# Designing a minibinder for a Butyricimonas LytR/AlgR regulator

The target is a LytR/AlgR family response regulator transcription factor from Butyricimonas, or possibly one domain of it.

Target sequence: MEKNARGGSAPVRPARRINRGLFILNGECRQRYLYVDILLVEASRSYCHVYLKDGTRLTVTSPLLALERKLPWRLFARVHQSYLVNLLHVDAFFGTSVVRVGGKLIPVSKPNRKELLEVFNILEDTSKRSAKEEDKE

Starting minibinder: QEKKAVETLARRLASLYYKGKKEGKSNAEIIKRANKLLRNFAKKFGLSDKEVKHLEKIIEAMIENGDFSFEKLKFIFKEVLKSR

The two are predicted to dock like this:
Amino acid sequence: MEKNARGGSAPVRPARRINRGLFILNGECRQRYLYVDILLVEASRSYCHVYLKDGTRLTVTSPLLALERKLPWRLFARVHQSYLVNLLHVDAFFGTSVVRVGGKLIPVSKPNRKELLEVFNILEDTSKRSAKEEDKE
Amino acid sequence: QEKKAVETLARRLASLYYKGKKEGKSNAEIIKRANKLLRNFAKKFGLSDKEVKHLEKIIEAMIENGDFSFEKLKFIFKEVLKSR
């Protein structure tokens, strides 16, 4: 009809994107692993280990940077040269140097600590505010 | 026992850090010495090579961030042993 008659080409229908998980080769097929089920990714030389919350560990032949680019930026943060963590699964942090993800303690490198701590909704304890202001980083 | 050994390691690591800083050693030098102490501890308690390398990364991050104290080390090592 008429809208395409305005001298432009027809609008291309946007691709259907279902972005709830990442397809990873596992044996003879690519299986979808939901982001909610991925705890963290650990670099290991030329491979990465993807840790799932059910305890499964996947080994993938991609470098950590490739996984970082594929995983949703808002959910997965590069906290260390060796670690990409799912922020939804960070359940504790210790000072500014360590987070707990799925029961595993993960180091946080200095360049990454400020951004990481700004992500969390932290309840301030007013009774301890003066002591906290005296803490050193 | 195991709890006393953890406190001793944490104290020795903290002392090593403070002494190294007082002597003007770089973080790299302090990390190297801390890792030697950690490896001796790991051998005594049967930690795997994977567990040792993981602790080394934690120690390095804590030293580089200036977040390296007896109390924090004690809590970190307690958490590591609890999860094994």

All structures and binding outcomes here come from computation, not from measurement.

## Helices 3 and 4 against the target's strands

The first mutant changes I to W at position 76, in the binder's helix 4, and predicted affinity decreases sharply. In the starting design, our baseline, I76 nestles against the target's F94, V98 and L105, a hydrophobic patch on its strands. With tryptophan, the binder cannot be placed reliably. The large, rigid ring probably overfills the space.

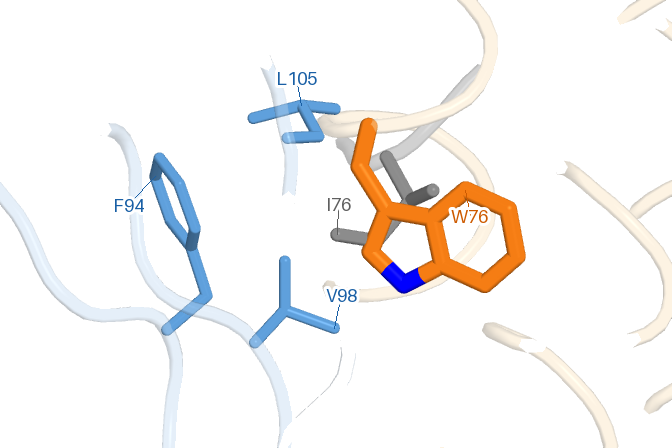
I to W at position 76 beside target F94, V98 and L105, with the old side chain gray, the new one orange and target residues blue. Throughout, dashed lines are the polar contacts of just the one model drawn; the text goes by what most predictions agree on, which may be fewer bonds.

Next comes I to V at position 58, in helix 3, which is disfavored by the calculation. Isoleucine touches both L105 and P107 on the target, while valine, one carbon smaller, keeps only L105. The binder's M62 picks up target V98, but its N65 loses a hydrogen bond to the backbone of target K110. The patch seems to need isoleucine's reach.

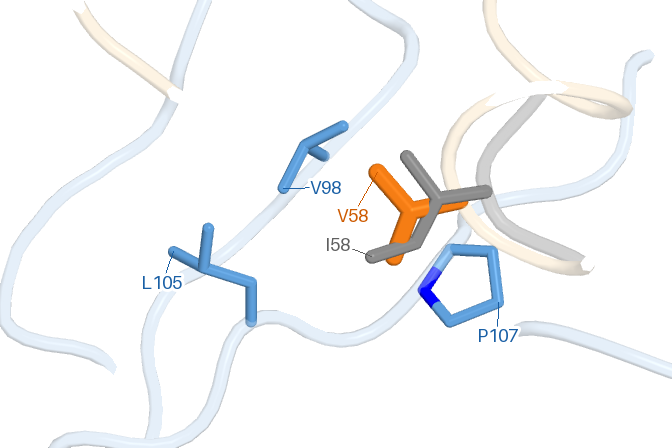
I to V at position 58, with target V98, L105 and P107.

A turn along the helix, A to I at position 61 is predicted to be harmful. Alanine's methyl group rests on target P107, whereas the isoleucine mutant has no dependable binding arrangement. A branched side chain may hold the helix too far from the target.

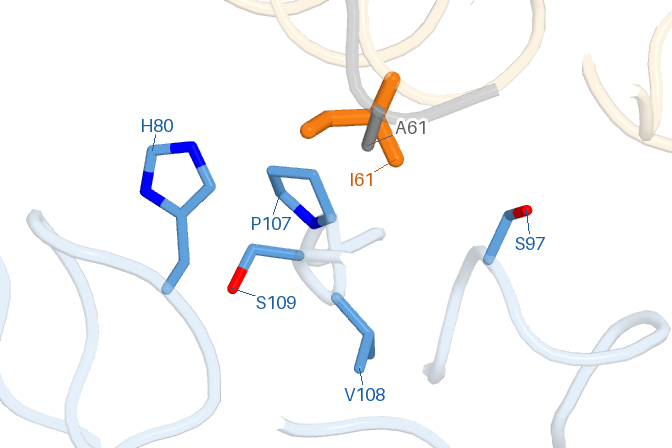
A to I at position 61, with target H80, S97, P107, V108 and S109.

Changing K to M at position 57, also in helix 3, leaves predicted affinity about the same. The lysine only grazes target E42, H80, S82, Y83 and P107, while methionine settles against H80 and Y83. The binder's M62 also meets target S97, but its H54 loses a hydrogen bond to Y83. Gains and losses may cancel, and the baseline keeps its lysine.

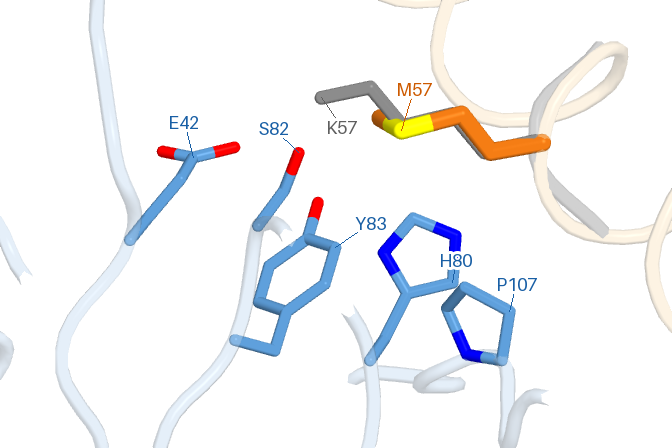
K to M at position 57, with target E42, H80, S82, Y83 and P107.

With K to N at position 57, predicted affinity decreases. Asparagine touches target H80 and P107, but the binder's H54 again loses its bond to Y83. This time binder I58 also leaves target L105, and binder N65 releases the backbone of target K110. A short polar side chain may seat the helix less well than a long, flexible one.

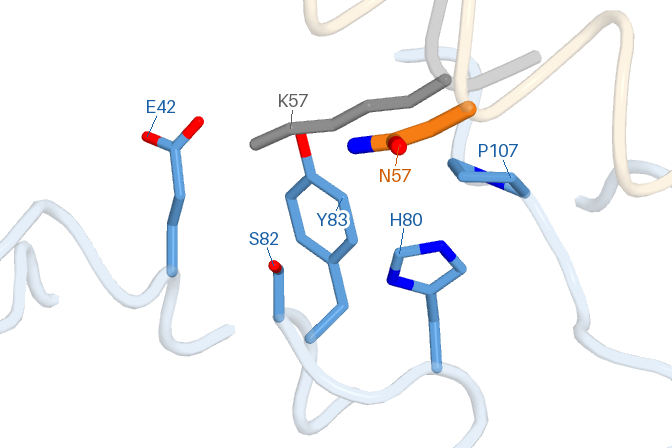
K to N at position 57, with target E42, H80, S82, Y83 and P107.

The edit A to W at position 61 is strongly disfavored by the calculation. Alanine's close approach to target P107 gives way to a complex too uncertain to interpret. Tryptophan costs more than isoleucine did, which suggests that there is little spare room here.

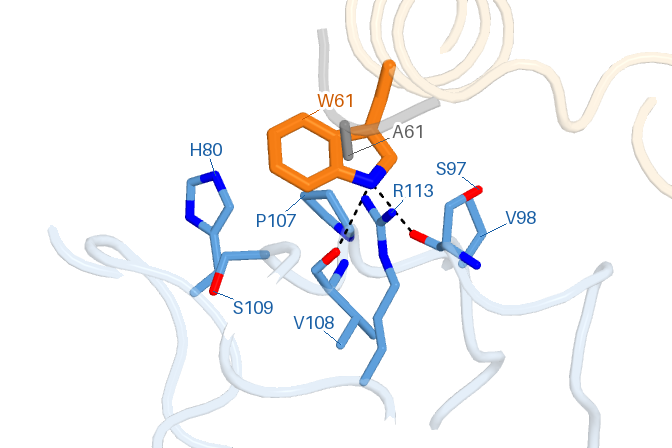
A to W at position 61, with target residues including H80, V98, P107 and R113.

## Polar contacts along helix 3 and the following loop

In the loop between helices 3 and 4, D to R at position 67 is predicted to be very harmful. Aspartate hydrogen-bonds to the backbone of target T96 and S97 and to the S97 side chain. Arginine yields no trustworthy model of the complex. A carboxylate accepts hydrogen bonds whereas arginine donates them, so the chemistry is probably mismatched.

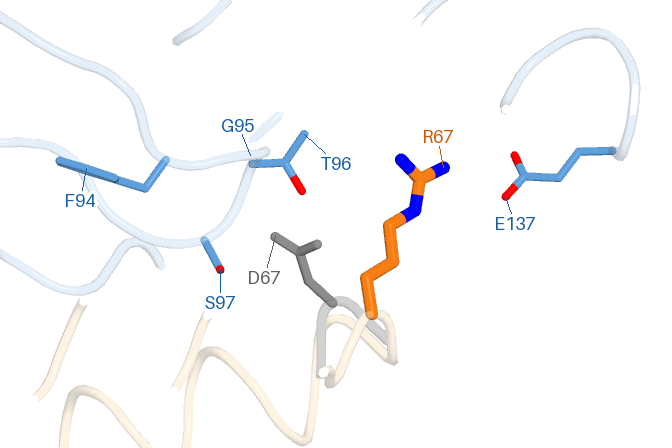
D to R at position 67, with target residues including F94, G95, T96 and S97.

Back in helix 3, H to R at position 54 brings a large increase in predicted affinity. Histidine hydrogen-bonds to target Y83 and the L105 backbone, and leans on K104. Arginine keeps the backbone bond and lies against Y83 instead of bonding to it, though its positive charge sits near K104. The binder's K57 now contacts target H80 and P107, while its A61 loses P107. Arginine's length may let it cover the tyrosine while still reaching the backbone. This mutant becomes the baseline.

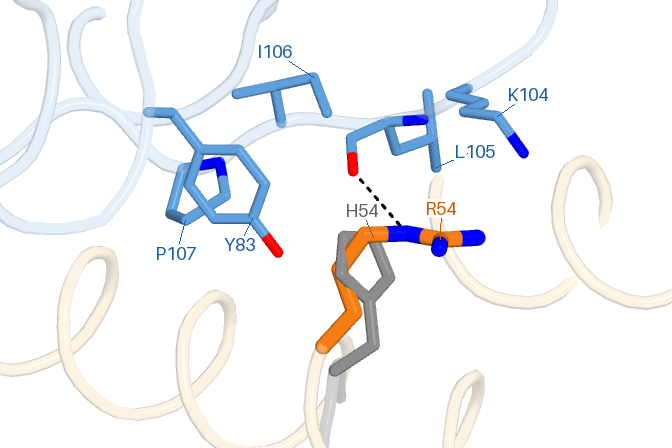
H to R at position 54, with target Y83, K104, L105, I106 and P107.

At the end of helix 3, N to F at position 65 makes predicted affinity decrease steeply. Asparagine hydrogen-bonds to target S97 and the backbone of T96 and V108, and lies against K110 and R113, with its own backbone bonding to R113. The phenylalanine mutant finds no convincing placement, plausibly because its ring cannot replace the amide's hydrogen bonds.

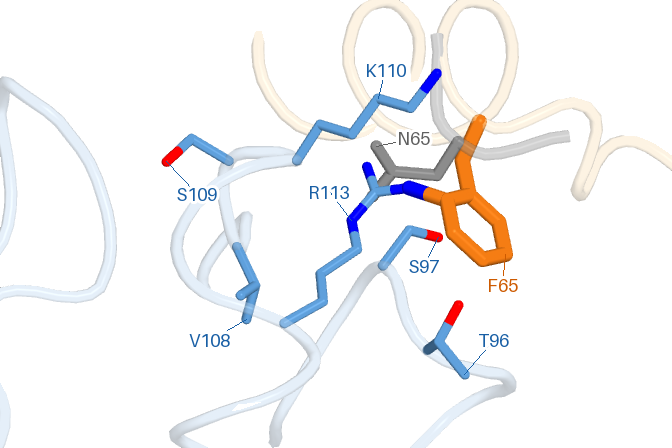
N to F at position 65, with target T96, S97, V108, S109, K110 and R113.

The calculation disfavors R to L at position 54. Leucine removes the positive charge near target K104, but it cannot bond to the L105 backbone and only brushes Y83, L105 and P107. Target L105 also trades partners, losing the binder's I58 and I76 and gaining its E79 and V80. Histidine and arginine both supply the backbone bond, so a donor here may help hold the helix in place.

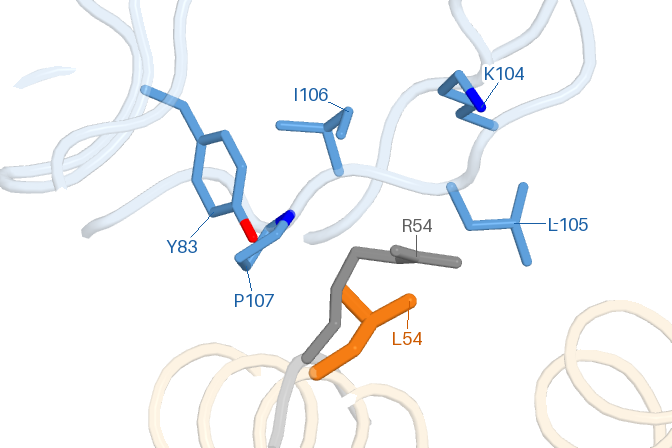
R to L at position 54, with target Y83, K104, L105, I106 and P107.

In the loop, D to E at position 67 is predicted to be helpful. Aspartate in the current baseline bonds to the side chains and backbone of target T96 and S97. Glutamate preserves those bonds and rests against G95 and T96, where aspartate rested against S97. The binder's E79 also gains contact with target F94 and L105. The extra methylene may let the same charged group bind while helix 4 settles closer. The baseline now carries R54 and E67.

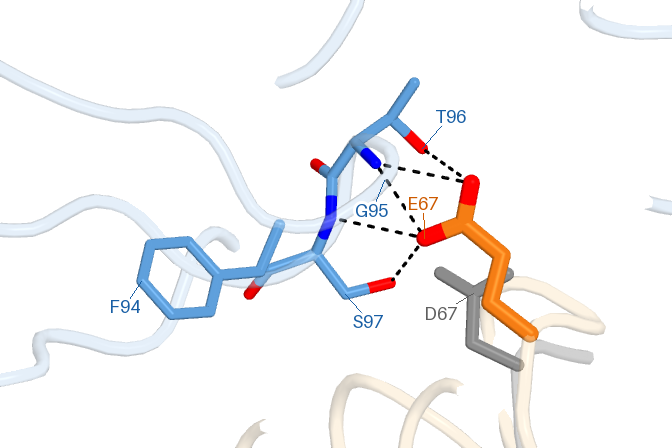
D to E at position 67, with target F94, G95, T96 and S97.

Tried on this new baseline, N to F at position 65 is strongly disfavored by the calculation. This time the ring can be modelled against target S97, V108, S109, K110 and R113, and binder A61 regains target P107. Yet asparagine's hydrogen bonds to S97 and the V108 backbone are gone, as is the bond from the binder's backbone to R113. Broader contact apparently cannot make up for them.

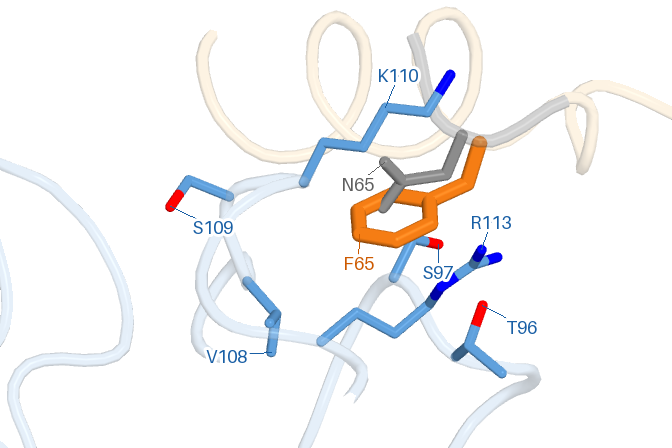
N to F at position 65, with target T96, S97, V108, S109, K110 and R113.

## The binder's face toward target residues 94 to 97

In helix 4, F to R at position 75 increases predicted affinity. Both side chains lie against target F94, so the contacts do not explain the gain. Arginine can pair favorably with an aromatic ring while tolerating exposure to water, but that is only a possible reason. R75 joins R54 and E67 in the baseline.

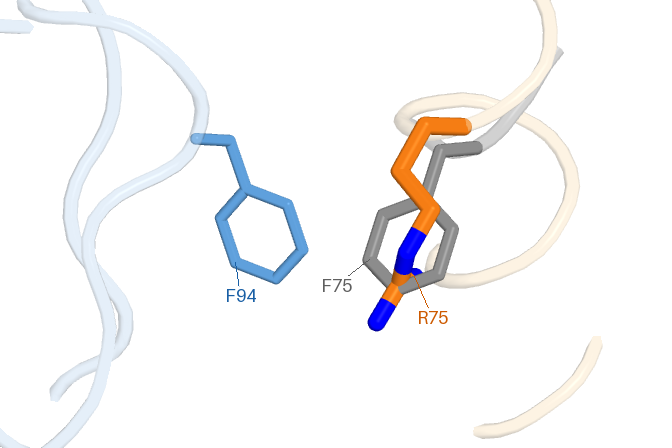
F to R at position 75, with target F94.

With E to H at position 67, predicted affinity decreases greatly. Histidine makes no lasting contact with the target, giving up glutamate's hold on G95, T96 and S97. The backbone of binder N65 also loses its bond to target R113. A mostly neutral ring seems a poor substitute for a carboxylate.

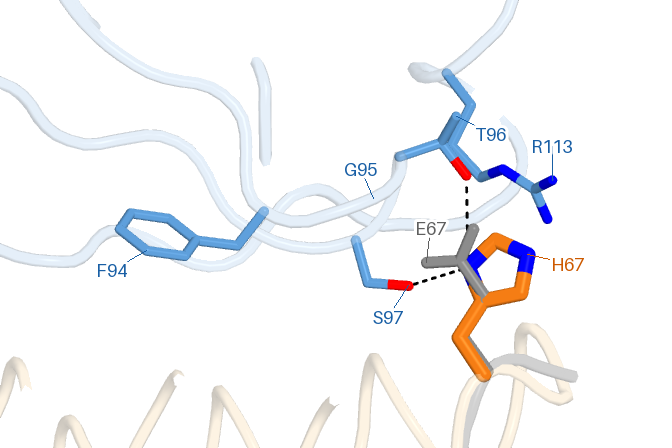
E to H at position 67, with target F94, G95, T96, S97 and R113.

The edit E to M at position 67 is predicted to do severe harm. Methionine is about as long as glutamate but cannot reproduce its hydrogen bonds to target T96 and S97, and the binder's position becomes uncertain. Length alone is evidently not enough.

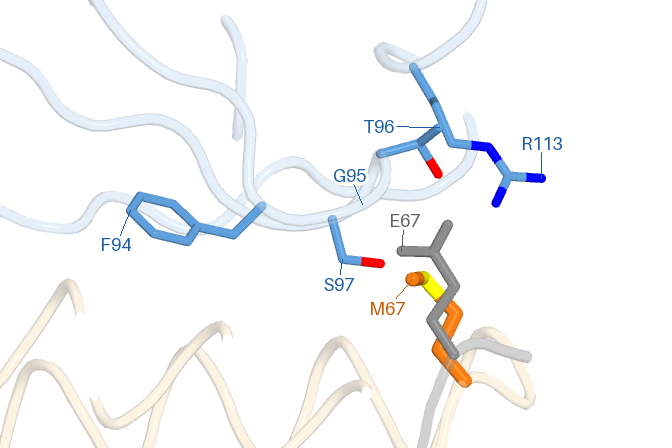
E to M at position 67, laid onto the baseline's pose, with target F94, G95, T96, S97 and R113.

The calculation heavily disfavors E to N at position 67. Glutamate's bonds to target T96 and S97 give way to an unreliable model of the complex. Asparagine is nearly the shape of aspartate, which made those bonds too, but it is neutral and swaps one accepting oxygen for a donor. Taken together, the mutants here point to a need for the carboxylate itself.

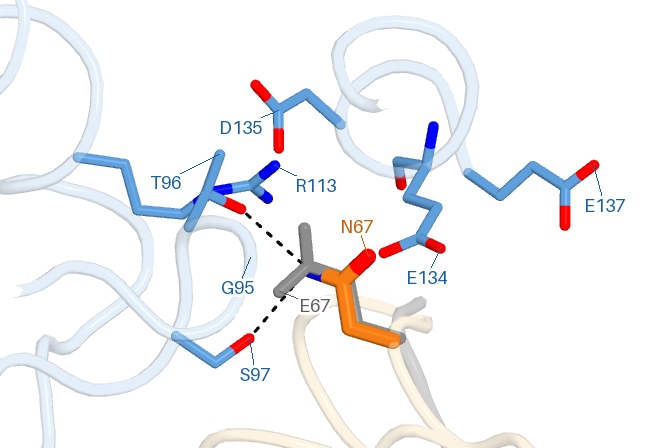
E to N at position 67, with target residues including G95, T96, S97 and R113.

## The middle of helix 3

Changing K to R at position 57 is predicted to be harmless, with no clear gain. Arginine keeps lysine's contact with target H80 and adds packing and a hydrogen bond with Y83. Binder K50 gains a bond to target H49, but binder R75 comes near the like-charged target R100, which may offset the benefits. Lysine stays in the baseline.

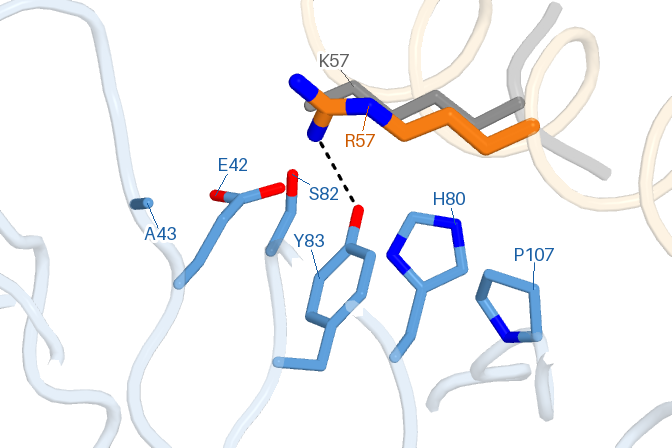
K to R at position 57, with target residues including E42, H80, Y83 and P107.

For I to R at position 58, predicted affinity decreases dramatically. Isoleucine in this baseline sits against target V98, L105 and P107, and with arginine no credible complex emerges. Burying a long, charged side chain among these nonpolar residues is probably too costly.

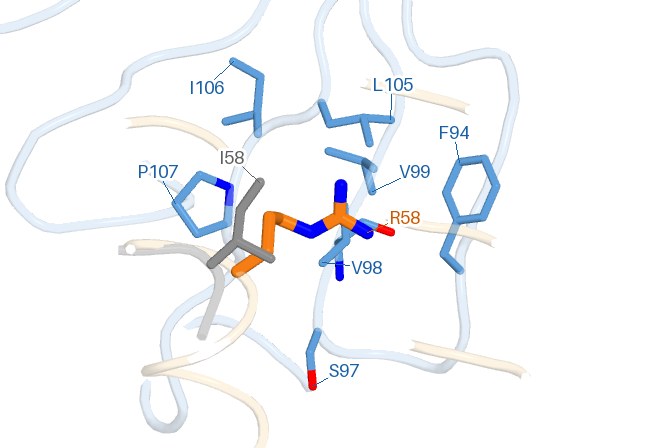
I to R at position 58, laid onto the baseline's pose, with target residues including V98, L105 and P107.

## What this target wants from a binder

The best design combines H to R at position 54, D to E at position 67 and F to R at position 75. Its modelled interface is confident, and the calculation favors it strongly over the start.

Final minibinder: QEKKAVETLARRLASLYYKGKKEGKSNAEIIKRANKLLRNFAKKFGLSDKEVKRLEKIIEAMIENGEFSFEKLKRIFKEVLKSR

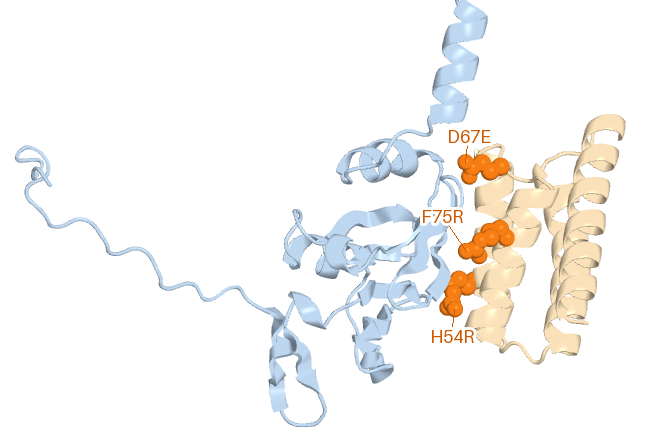
The final complex, with the target pale blue, the binder pale orange and the side chains that differ from the start as orange spheres.

The predictions favor a closely fitted hydrophobic center, with the binder's I58 and I76 covering target F94, V98, L105 and P107. They disfavor a smaller or charged residue at 58, tryptophan at 76, and bulky replacements for the nearby alanine at 61.

Around that center, they favor specific hydrogen bonds, many to the target's backbone. Binder position 54 does best with arginine, which reaches the L105 backbone and lies against Y83. Position 65 prefers asparagine to an aromatic ring, for bonding to target S97 and V108. Position 67 calls for a carboxylate against target T96 and S97, with glutamate ahead of aspartate and every neutral or positive replacement tried far behind.

The edges look more forgiving. Binder position 57 accepts the long side chains of lysine, methionine and arginine, but does less well with asparagine. Beside target F94, the predictions favor arginine over phenylalanine at position 75. The binder's E79 forms a salt bridge with target R100 in both the starting and final models, though no edit tests its importance.